# Reading a minibinder's interface with a bacterial N-acetyltransferase

Our target is a bacterial N-acetyltransferase, or possibly one domain of it: MVAIRPGTLDDLPFLREMLFEAAYWRPGQARPDLEVGLERPDLVYLLADWGRDDDAAVIAVTEAGEAVGAAWFRFWGPEQHSYGYVSPQIPELGIAVRADFRGQGIGHQLIRSILNLAASHGIEQVSLSVEIENLALNLYQQHGFEPVQKNPKDWVMVASLENSPGSN

Our starting design is an 83-residue minibinder: GYNFNLRFDSGASSPEEYKRNLVEEMKEAVEESGFFENEEFREEFSESQVKMVLAWFDFAGKQLEGEDKEEIEELKERFEELV

Predicted structure:
């Protein structure tokens, strides 16, 4: 059983672990050490200077207080962004759950929580990129993400948010 | 216009396979894309896209040794001459 809490700056080391999990998602792929893996040019800047006013994260924690998953978003611009970029008004979402804790509905809890948080701050849409072979595609579709660009290896997807009172 | 976005996704199951995929991905990104043959395509690269490609060459060079490293470094030099 996990609870979802807001992320703080102290969670940055855990967010780095989750970024690594999201990037190296393929079953059985060879994985470098985390430090080397996060020096990839397309990853190295994604959490740089984390903690800006418009950054947001939620953390899934066990009853013992162990962090086991996260969802987060950041706003980007045309000169620097990731694969899920659509516009400066639409933040890009990242999400991951530790391997030992997958398959327990934690991804659903994280997505609901981060989308509710975004909506509570007046954000109208959130975007992401998902590689077509990644089973997370099913998770995103169930939470209202629709493809807006279908590339050969990945889809850019957007969820349109409703201004809902309170979170679940 | 083409959106030049390098996304390295090797699916590799061993360090040796990873290194081969890295060389192949870089070659696909600049040689097979038509970068060297098509001036209009080169003109569509933004300054940030050029910096990203150069960063990938540097990252690849750090991972590679021997002939593979030399090949990637030569490819980087050819890229730099045209940007």
């Amino acid at each position: 059983m996990v609870a979802i809490r807001p992320g703080t700056l102290d969670d940055l080391p855990f967010l780095r672990e989750m970024l690594f999990e999201a990037a190296y998602w393929r079953p059985g792929q060879a994985r470098p050490d985390l430090e080397v893996g996060l020096e990839r040019p397309d990853l190295v800047y994604l959490l740089a200077d984390w903690g800006r006013d418009d950054d947001a994260a939620v953390i899934a924690v066990t009853e013992a207080g162990e962090a086991v998953g996260a969802a987060w978003f950041r706003f980007w611009g045309p000169e620097q962004h990731s694969y899920g970029y659509v516009s400066p008004q639409i933040p890009e979402l990242g999400i991951a759950v530790r391997a030992d804790f997958r398959g327990q509905g934690i991804g659903h809890q994280l997505i609901r929580s981060i989308l509710n948080l975004a909506a509570s701050h007046g954000i109208e849409q959130v975007s992401l990129s998902v590689e077509i072979e990644n089973l997370a595609l099913n998770l995103y579709q169930q939470h209202g993400f629709e493809p807006v660009q279908k590339n050969p290896k990945d889809w850019v997807m957007v969820a349109s948010l409703e201004n809902s009172p309170g979170s679940n | 216009g083409y959106n030049f976005n390098l996304r390295f996704d090797s699916g590799a199951s061993s360090p040796e396979e990873y290194k081969r995929n890295l060389v192949e991905e870089m070659k696909e990104a600049v040689e097979e894309s038509g970068f060297f043959e098509n001036e209009e395509f080169r003109e569509e690269f933004s300054e940030s896209q050029v910096k990203m490609v150069l960063a990938w060459f540097d990252f690849a060079g750090k991972q590679l040794e021997g002939e593979d490293k030399e090949e990637i470094e030569e490819l980087k030099e050819r890229f730099e001459e045209l940007v």

The site combines a helical stretch and adjoining loop around the target's Arg40 and Pro41, loops carrying Arg26 to Ala30 and Pro78 to Tyr83, and strands bearing Ser129, Glu131 and Asp154. The binder meets it with its N-terminal loop and third helix.

Every structure and outcome here is computed, and none has been confirmed by experiment. Each trial changes the best binder so far, which we call the baseline.

## The third helix and the N-terminal loop

Trial 1 changes valine 53 to leucine, in the third helix. Carrying leucine, the binder is predicted to bind better than the baseline. Neither side chain holds a steady contact with the target, but the binder's Asp9 gains a hydrogen bond to the target's Gln29 and a salt bridge with Arg40. The larger side chain may act indirectly, by adjusting the binder's own packing. We keep Leu53.

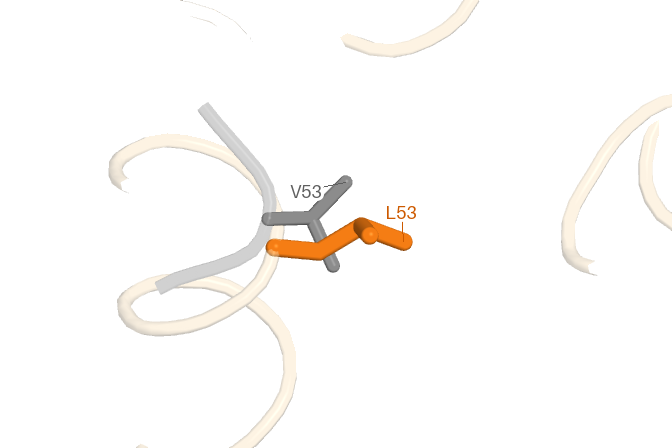
Valine 53 to leucine, with no target residue near enough to draw; close-ups show old side chains in gray, new ones in orange and target residues in blue. Each close-up shows one of several predicted models, with close polar atoms joined by dashes; the text counts only contacts that most of the models share.

Trial 2 changes aspartate 9 to asparagine and serine 13 to isoleucine, both in the loop. The variant's affinity is estimated to be lower than the baseline's. Neutral Asn9 gives up the target's Gln29 and Arg40 and hydrogen-bonds to Arg26 and Glu131 instead, while position 13 still only grazes Gly28 and Ala30. Losing the salt bridge is a plausible cost, though either change could be responsible.

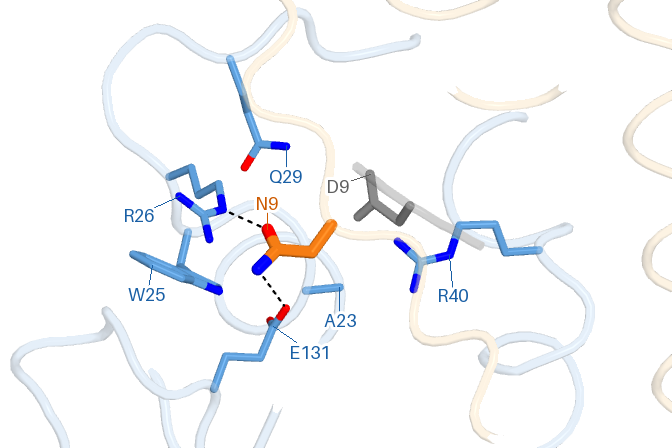
Aspartate 9 to asparagine, among the target's Arg26, Gln29, Arg40 and Glu131.

Trial 3 changes arginine 7 to lysine and phenylalanine 59 to isoleucine. Against the target, this variant performs far worse than the baseline in the prediction. Lys7 keeps arginine's packing on the target's Tyr83 and Glu131, and even adds hydrogen bonds. On the third helix, though, Phe59 covers the target's Glu39, Arg40 and Pro41, whereas the smaller Ile59 reaches only Pro41. That makes the missing ring the likelier suspect.

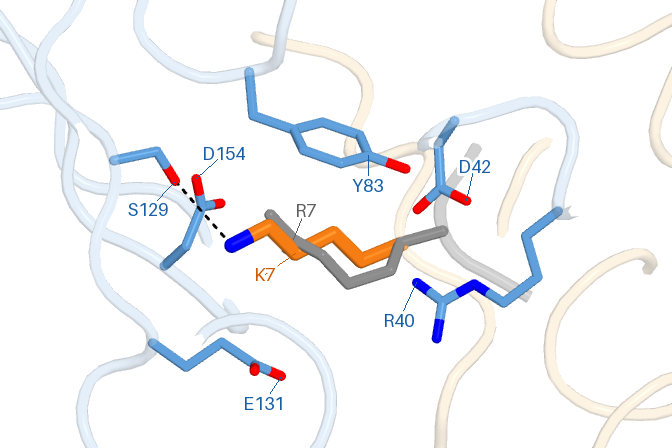
Arginine 7 to lysine, near the target's Tyr83, Ser129, Glu131 and Asp154.

Trial 4 changes asparagine 3 to tryptophan and arginine 7 to glutamate. Carrying both, the binder is expected to bind worse than the baseline. Position 3 has no lasting contact either way. Glu7 leaves the target's Tyr83 and pairs with Arg26, but sits near the like charge of Glu131. The whole binder shifts, and its Asp9 loses the bond to Gln29. Charge repulsion may contribute.

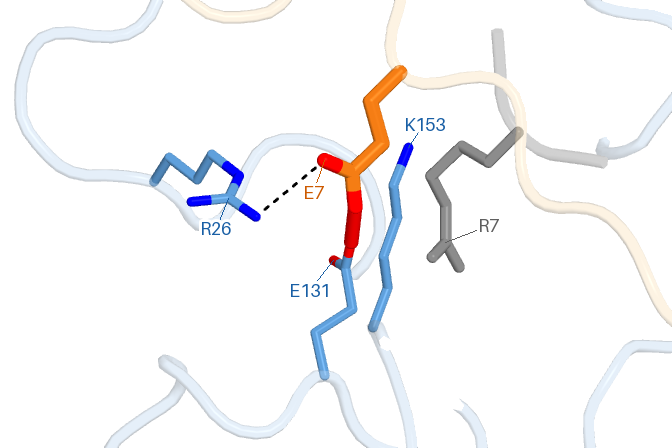
Arginine 7 to glutamate, with the old binder laid onto the new pose beside the target's Arg26, Glu131 and Lys153.

Trial 5 changes serine 13 to glutamine. The estimated affinity falls below the baseline's. Gln13 merely brushes the target's Pro27, Gly28 and Ala30, but the binder's Asp9 trades Gln29 and Arg40 for Arg26. A larger residue here seems to disturb the loop, so isoleucine may have mattered in trial 2 as well.

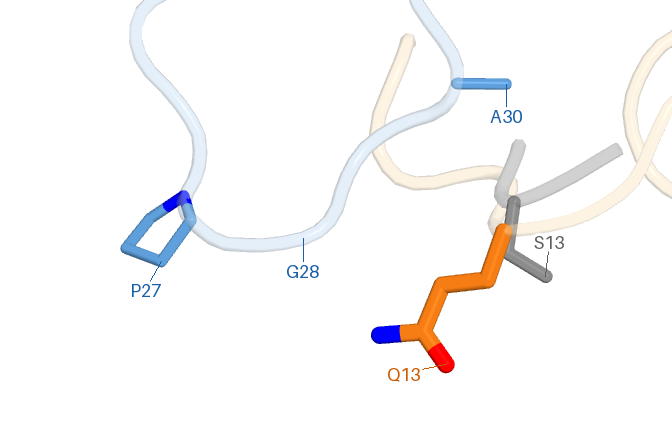
Serine 13 to glutamine, beside the target's Pro27, Gly28 and Ala30.

## Around the target's Pro41 and Tyr83

Trial 6 changes serine 33 to asparagine and phenylalanine 59 to tyrosine. The modelled variant performs on par with the baseline. Position 33, in the first helix, stays off the interface. Tyr59 covers the target's Glu39, Arg40 and Pro41 just as phenylalanine does, suggesting room for the hydroxyl. We keep neither change.

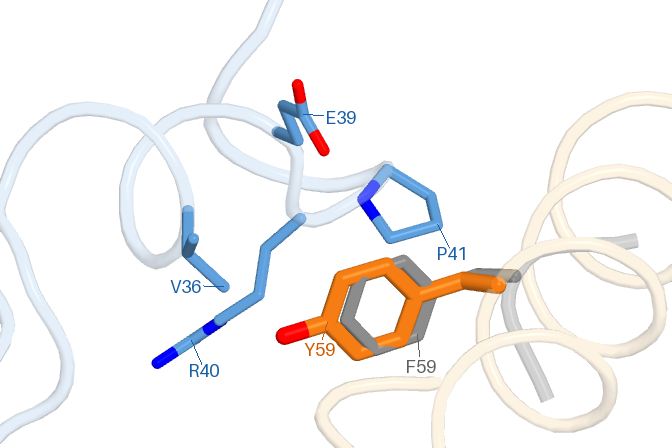
Phenylalanine 59 to tyrosine, by the target's Glu39, Arg40 and Pro41.

Trial 7 changes asparagine 3 to aspartate and arginine 7 to isoleucine. With these, the binder is predicted to bind far worse than the baseline. Position 3 again makes no steady contact. Ile7 loses the target's Tyr83 and Glu131, and the binder's Asp9 lets go of Arg40. A short, uncharged side chain probably cannot replace arginine's reach toward this acidic patch.

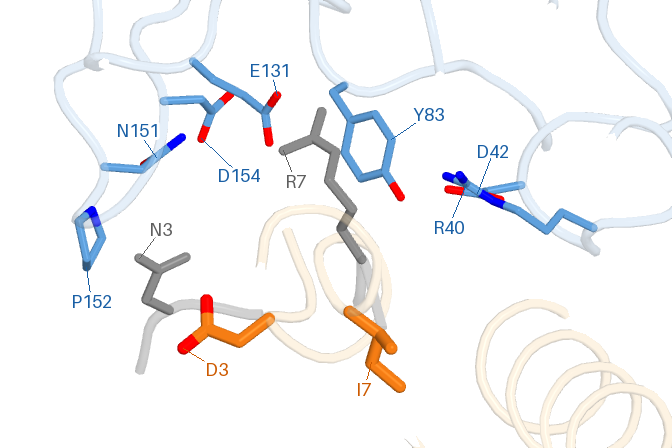
Arginine 7 to isoleucine and asparagine 3 to aspartate, with the target's Tyr83, Glu131 and Asp154.

Trial 8 changes asparagine 5 to leucine and tryptophan 56 to leucine. Affinity is estimated to be lower than the baseline's. The loop's Leu5 loses asparagine's light touch on the target's Tyr83 and Asp154. On the helix, Leu56 keeps Pro41 but misses Asp42, which tryptophan's broad ring reaches. The binder shifts and its Asp9 loses Arg40, perhaps because both supports are reduced.

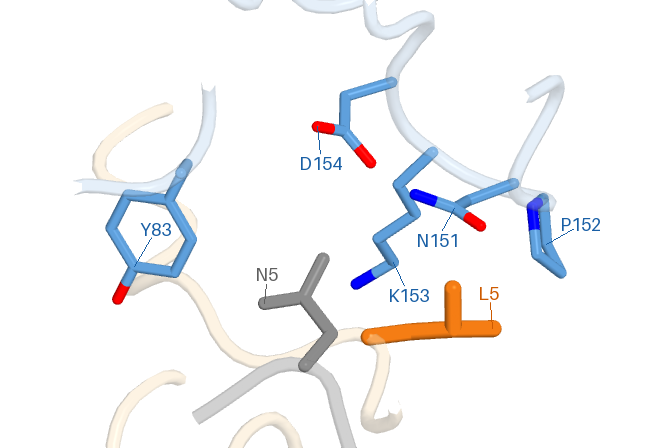
Asparagine 5 to leucine, near the target's Tyr83, Lys153 and Asp154.

## The target's loop from Pro78 to Tyr83

Trial 9 changes glutamate 47 to proline and serine 48 to alanine, early in the third helix. Against the target, the variant is predicted to perform better than the baseline. Position 47 has no steady contact before or after, while position 48 moves its packing from the target's Glu79 to His81. Proline often suits a helix's first turn, alanine favors helices, and a negative charge disappears near Glu79. Any of these might help, and we carry both changes forward.

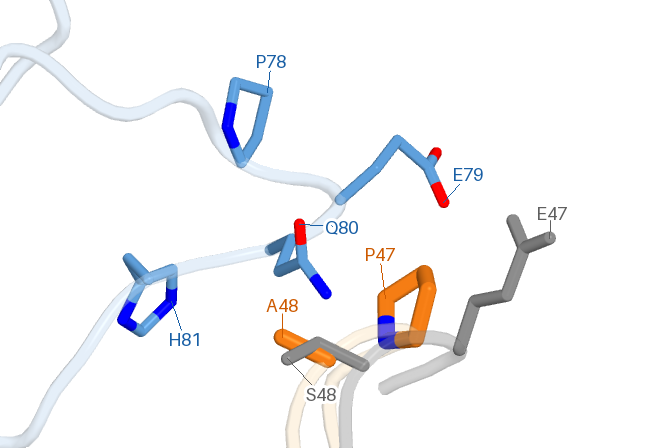
Serine 48 to alanine and glutamate 47 to proline, beside the target's Pro78 to His81.

Trial 10 changes asparagine 5 to methionine and arginine 7 to lysine. Carrying this pair, the binder is expected to bind like the baseline. Met5 turns a glancing contact into packing on the target's His81, Ser82 and Tyr83. Lys7 keeps Tyr83 and forms a salt bridge with Glu131, but loses Ser129 and Asp154 and nears the positive Arg40. Gains and losses may cancel, and lysine looks tolerable in this company. The baseline stands.

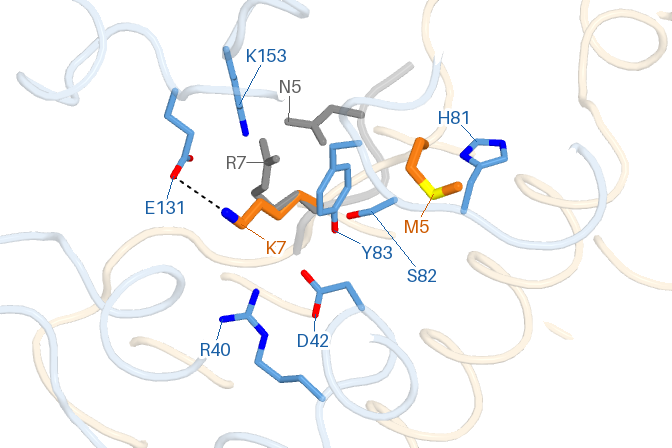
Arginine 7 to lysine and asparagine 5 to methionine, with the target's Arg40, His81, Tyr83 and Glu131.

## The Pro41 surface and its flanking loops

Trial 11 changes phenylalanine 59 to tyrosine and lysine 76 to alanine. The variant's affinity is estimated to be higher than the baseline's. Tyr59 stays on the target's Arg40 and Pro41 but leaves Glu39, and position 76, in the fourth helix, has no steady contact either way. These contacts don't explain the gain. Trial 6 tested tyrosine with another partner and baseline, so we cannot assign the credit. We keep both.

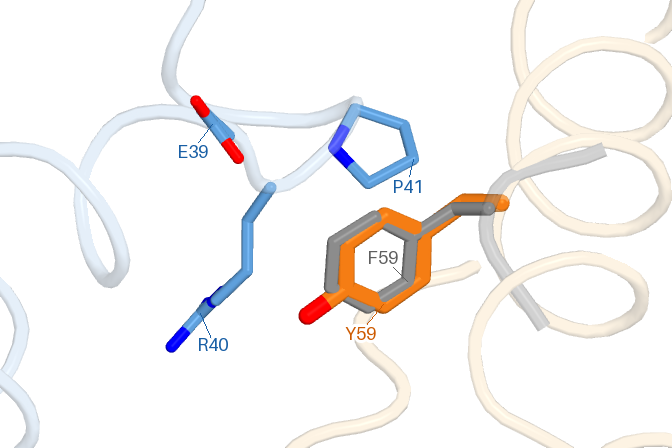
Phenylalanine 59 to tyrosine, alongside the target's Glu39, Arg40 and Pro41.

Trial 12 changes tryptophan 56 to glutamate and tyrosine 59 to asparagine. The computed performance is far worse than the baseline's. The variant cannot be placed reliably on the target, so we reason from the old contacts. Both rings covering the target's Pro41 give way to smaller polar groups, and Glu56 would put a negative charge near Asp42.

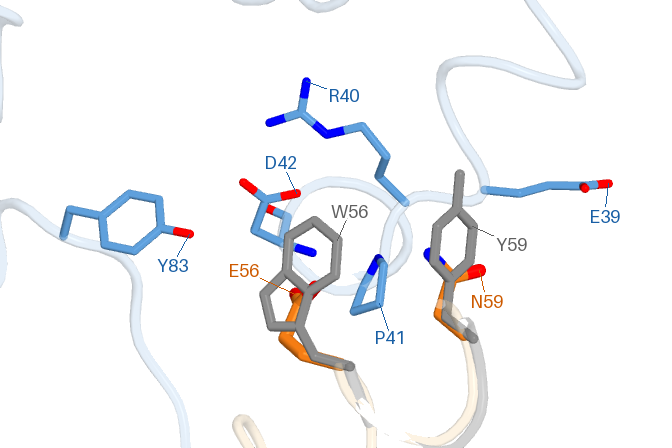
Tryptophan 56 to glutamate and tyrosine 59 to asparagine, laid onto the earlier pose by the target's Arg40, Pro41 and Asp42.

Trial 13 changes aspartate 9 to methionine and methionine 52 to histidine. With both, the binder is predicted to bind far worse than the baseline. Its position on the target becomes uncertain. Met9 cannot reproduce the salt bridge with the target's Arg40, and a stiffer, polar His52 may fit poorly where methionine lies against Pro41, Asp42 and Tyr45.

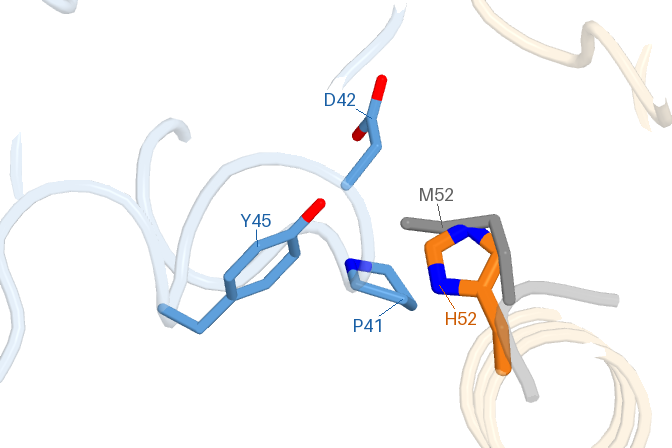
Methionine 52 to histidine, with the target's Pro41, Asp42 and Tyr45.

Trial 14 changes arginine 7 to isoleucine and alanine 48 to aspartate. The estimated affinity is far below the baseline's. No dependable complex emerges. Isoleucine cannot replace arginine's side-chain hydrogen bonding to the target's Ser129. Ala48 sits against Glu79 and His81, its backbone bonded to Pro78, so aspartate could bring both crowding and repulsion.

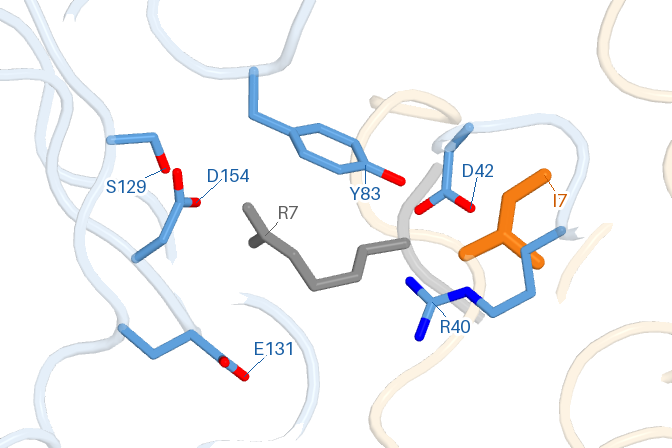
Arginine 7 to isoleucine, near the target's Tyr83, Ser129 and Glu131.

Trial 15 changes glycine 11 to valine and tyrosine 18 to histidine. In the model, this variant performs worse than the baseline. Val11 packs against the target's Arg26, which glycine only skims, but His18 in the first helix loses tyrosine's faint contact with Arg40. The binder's Arg7 also loses its backbone bond to Tyr83. The loop may need glycine's flexibility more than extra packing.

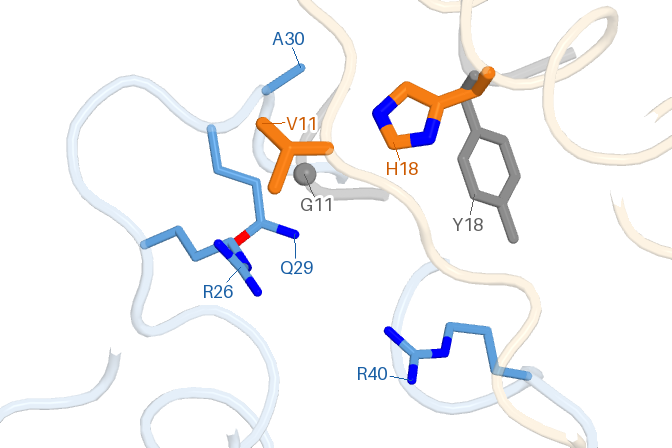
Glycine 11 to valine and tyrosine 18 to histidine, with the target's Arg26, Gln29 and Arg40.

Trial 16 changes alanine 55 to tryptophan and tyrosine 59 to methionine. Carrying these, the binder is expected to bind far worse than the baseline. Again, its placement is unreliable. Ala55 already touches the target's Pro41, probably leaving little room for tryptophan, and Met59 removes the ring lying over Arg40 and Pro41.

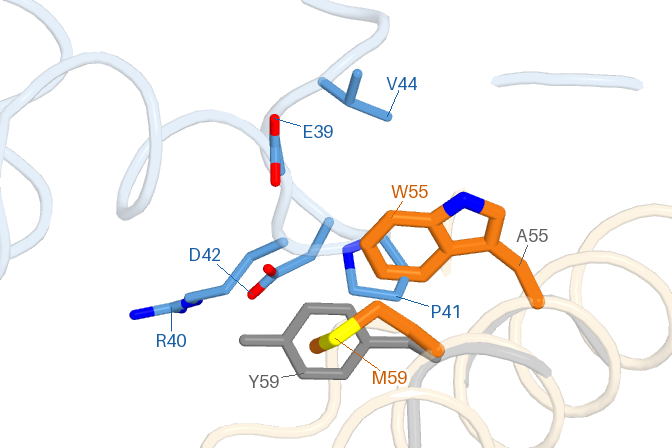
Alanine 55 to tryptophan and tyrosine 59 to methionine, laid onto the earlier pose by the target's Glu39, Arg40 and Pro41.

## What this target asks of a binder

The best design comes from trial 11: GYNFNLRFDSGASSPEEYKRNLVEEMKEAVEESGFFENEEFREEFSPAQVKMLLAWFDYAGKQLEGEDKEEIEELAERFEELV

It carries Pro47, Ala48, Leu53, Tyr59 and Ala76. It is predicted to bind far better than the starting design, and its interface is modelled with confidence.

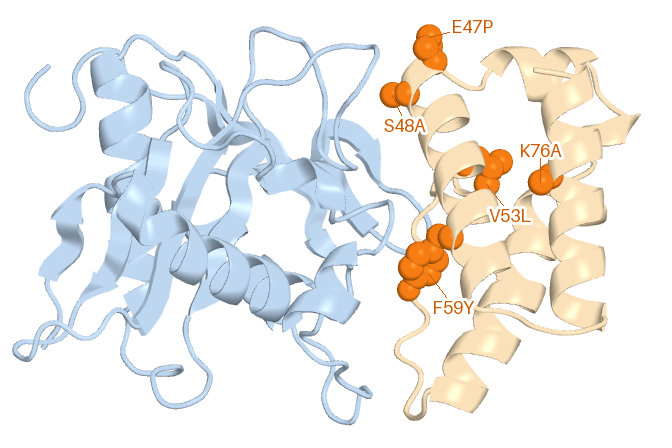
The whole final complex, with the target in pale blue, the binder in pale orange and side chains that differ from the start as orange spheres.

The predictions favor a largely nonpolar helix face around the target's Pro41: flexible Met52, small Ala55, broad Trp56 and an aromatic ring at 59, with Leu53 apparently helping indirectly. Where that helix meets the target's Pro78 to His81, they favor Pro47 and Ala48 together.

In the binder's loop, they favor a long, positive side chain at 7 facing the target's Tyr83 and Glu131, and aspartate at 9 pairing with Arg40 and Gln29. Asn5 hydrogen-bonds to the target's Asp154, while the backbones of Leu6 and Ala12 hold Tyr83 and Ala30.

With the caution that most changes come in pairs, the predictions argue against bulk at 11, 13 or 55, losing the rings at 56 or 59, and negative charge at 7, 48 or 56. They also favor leaving the binder's Asp9 undisturbed, since every variant seen to loosen its hold on the target's Arg40 is predicted to bind worse.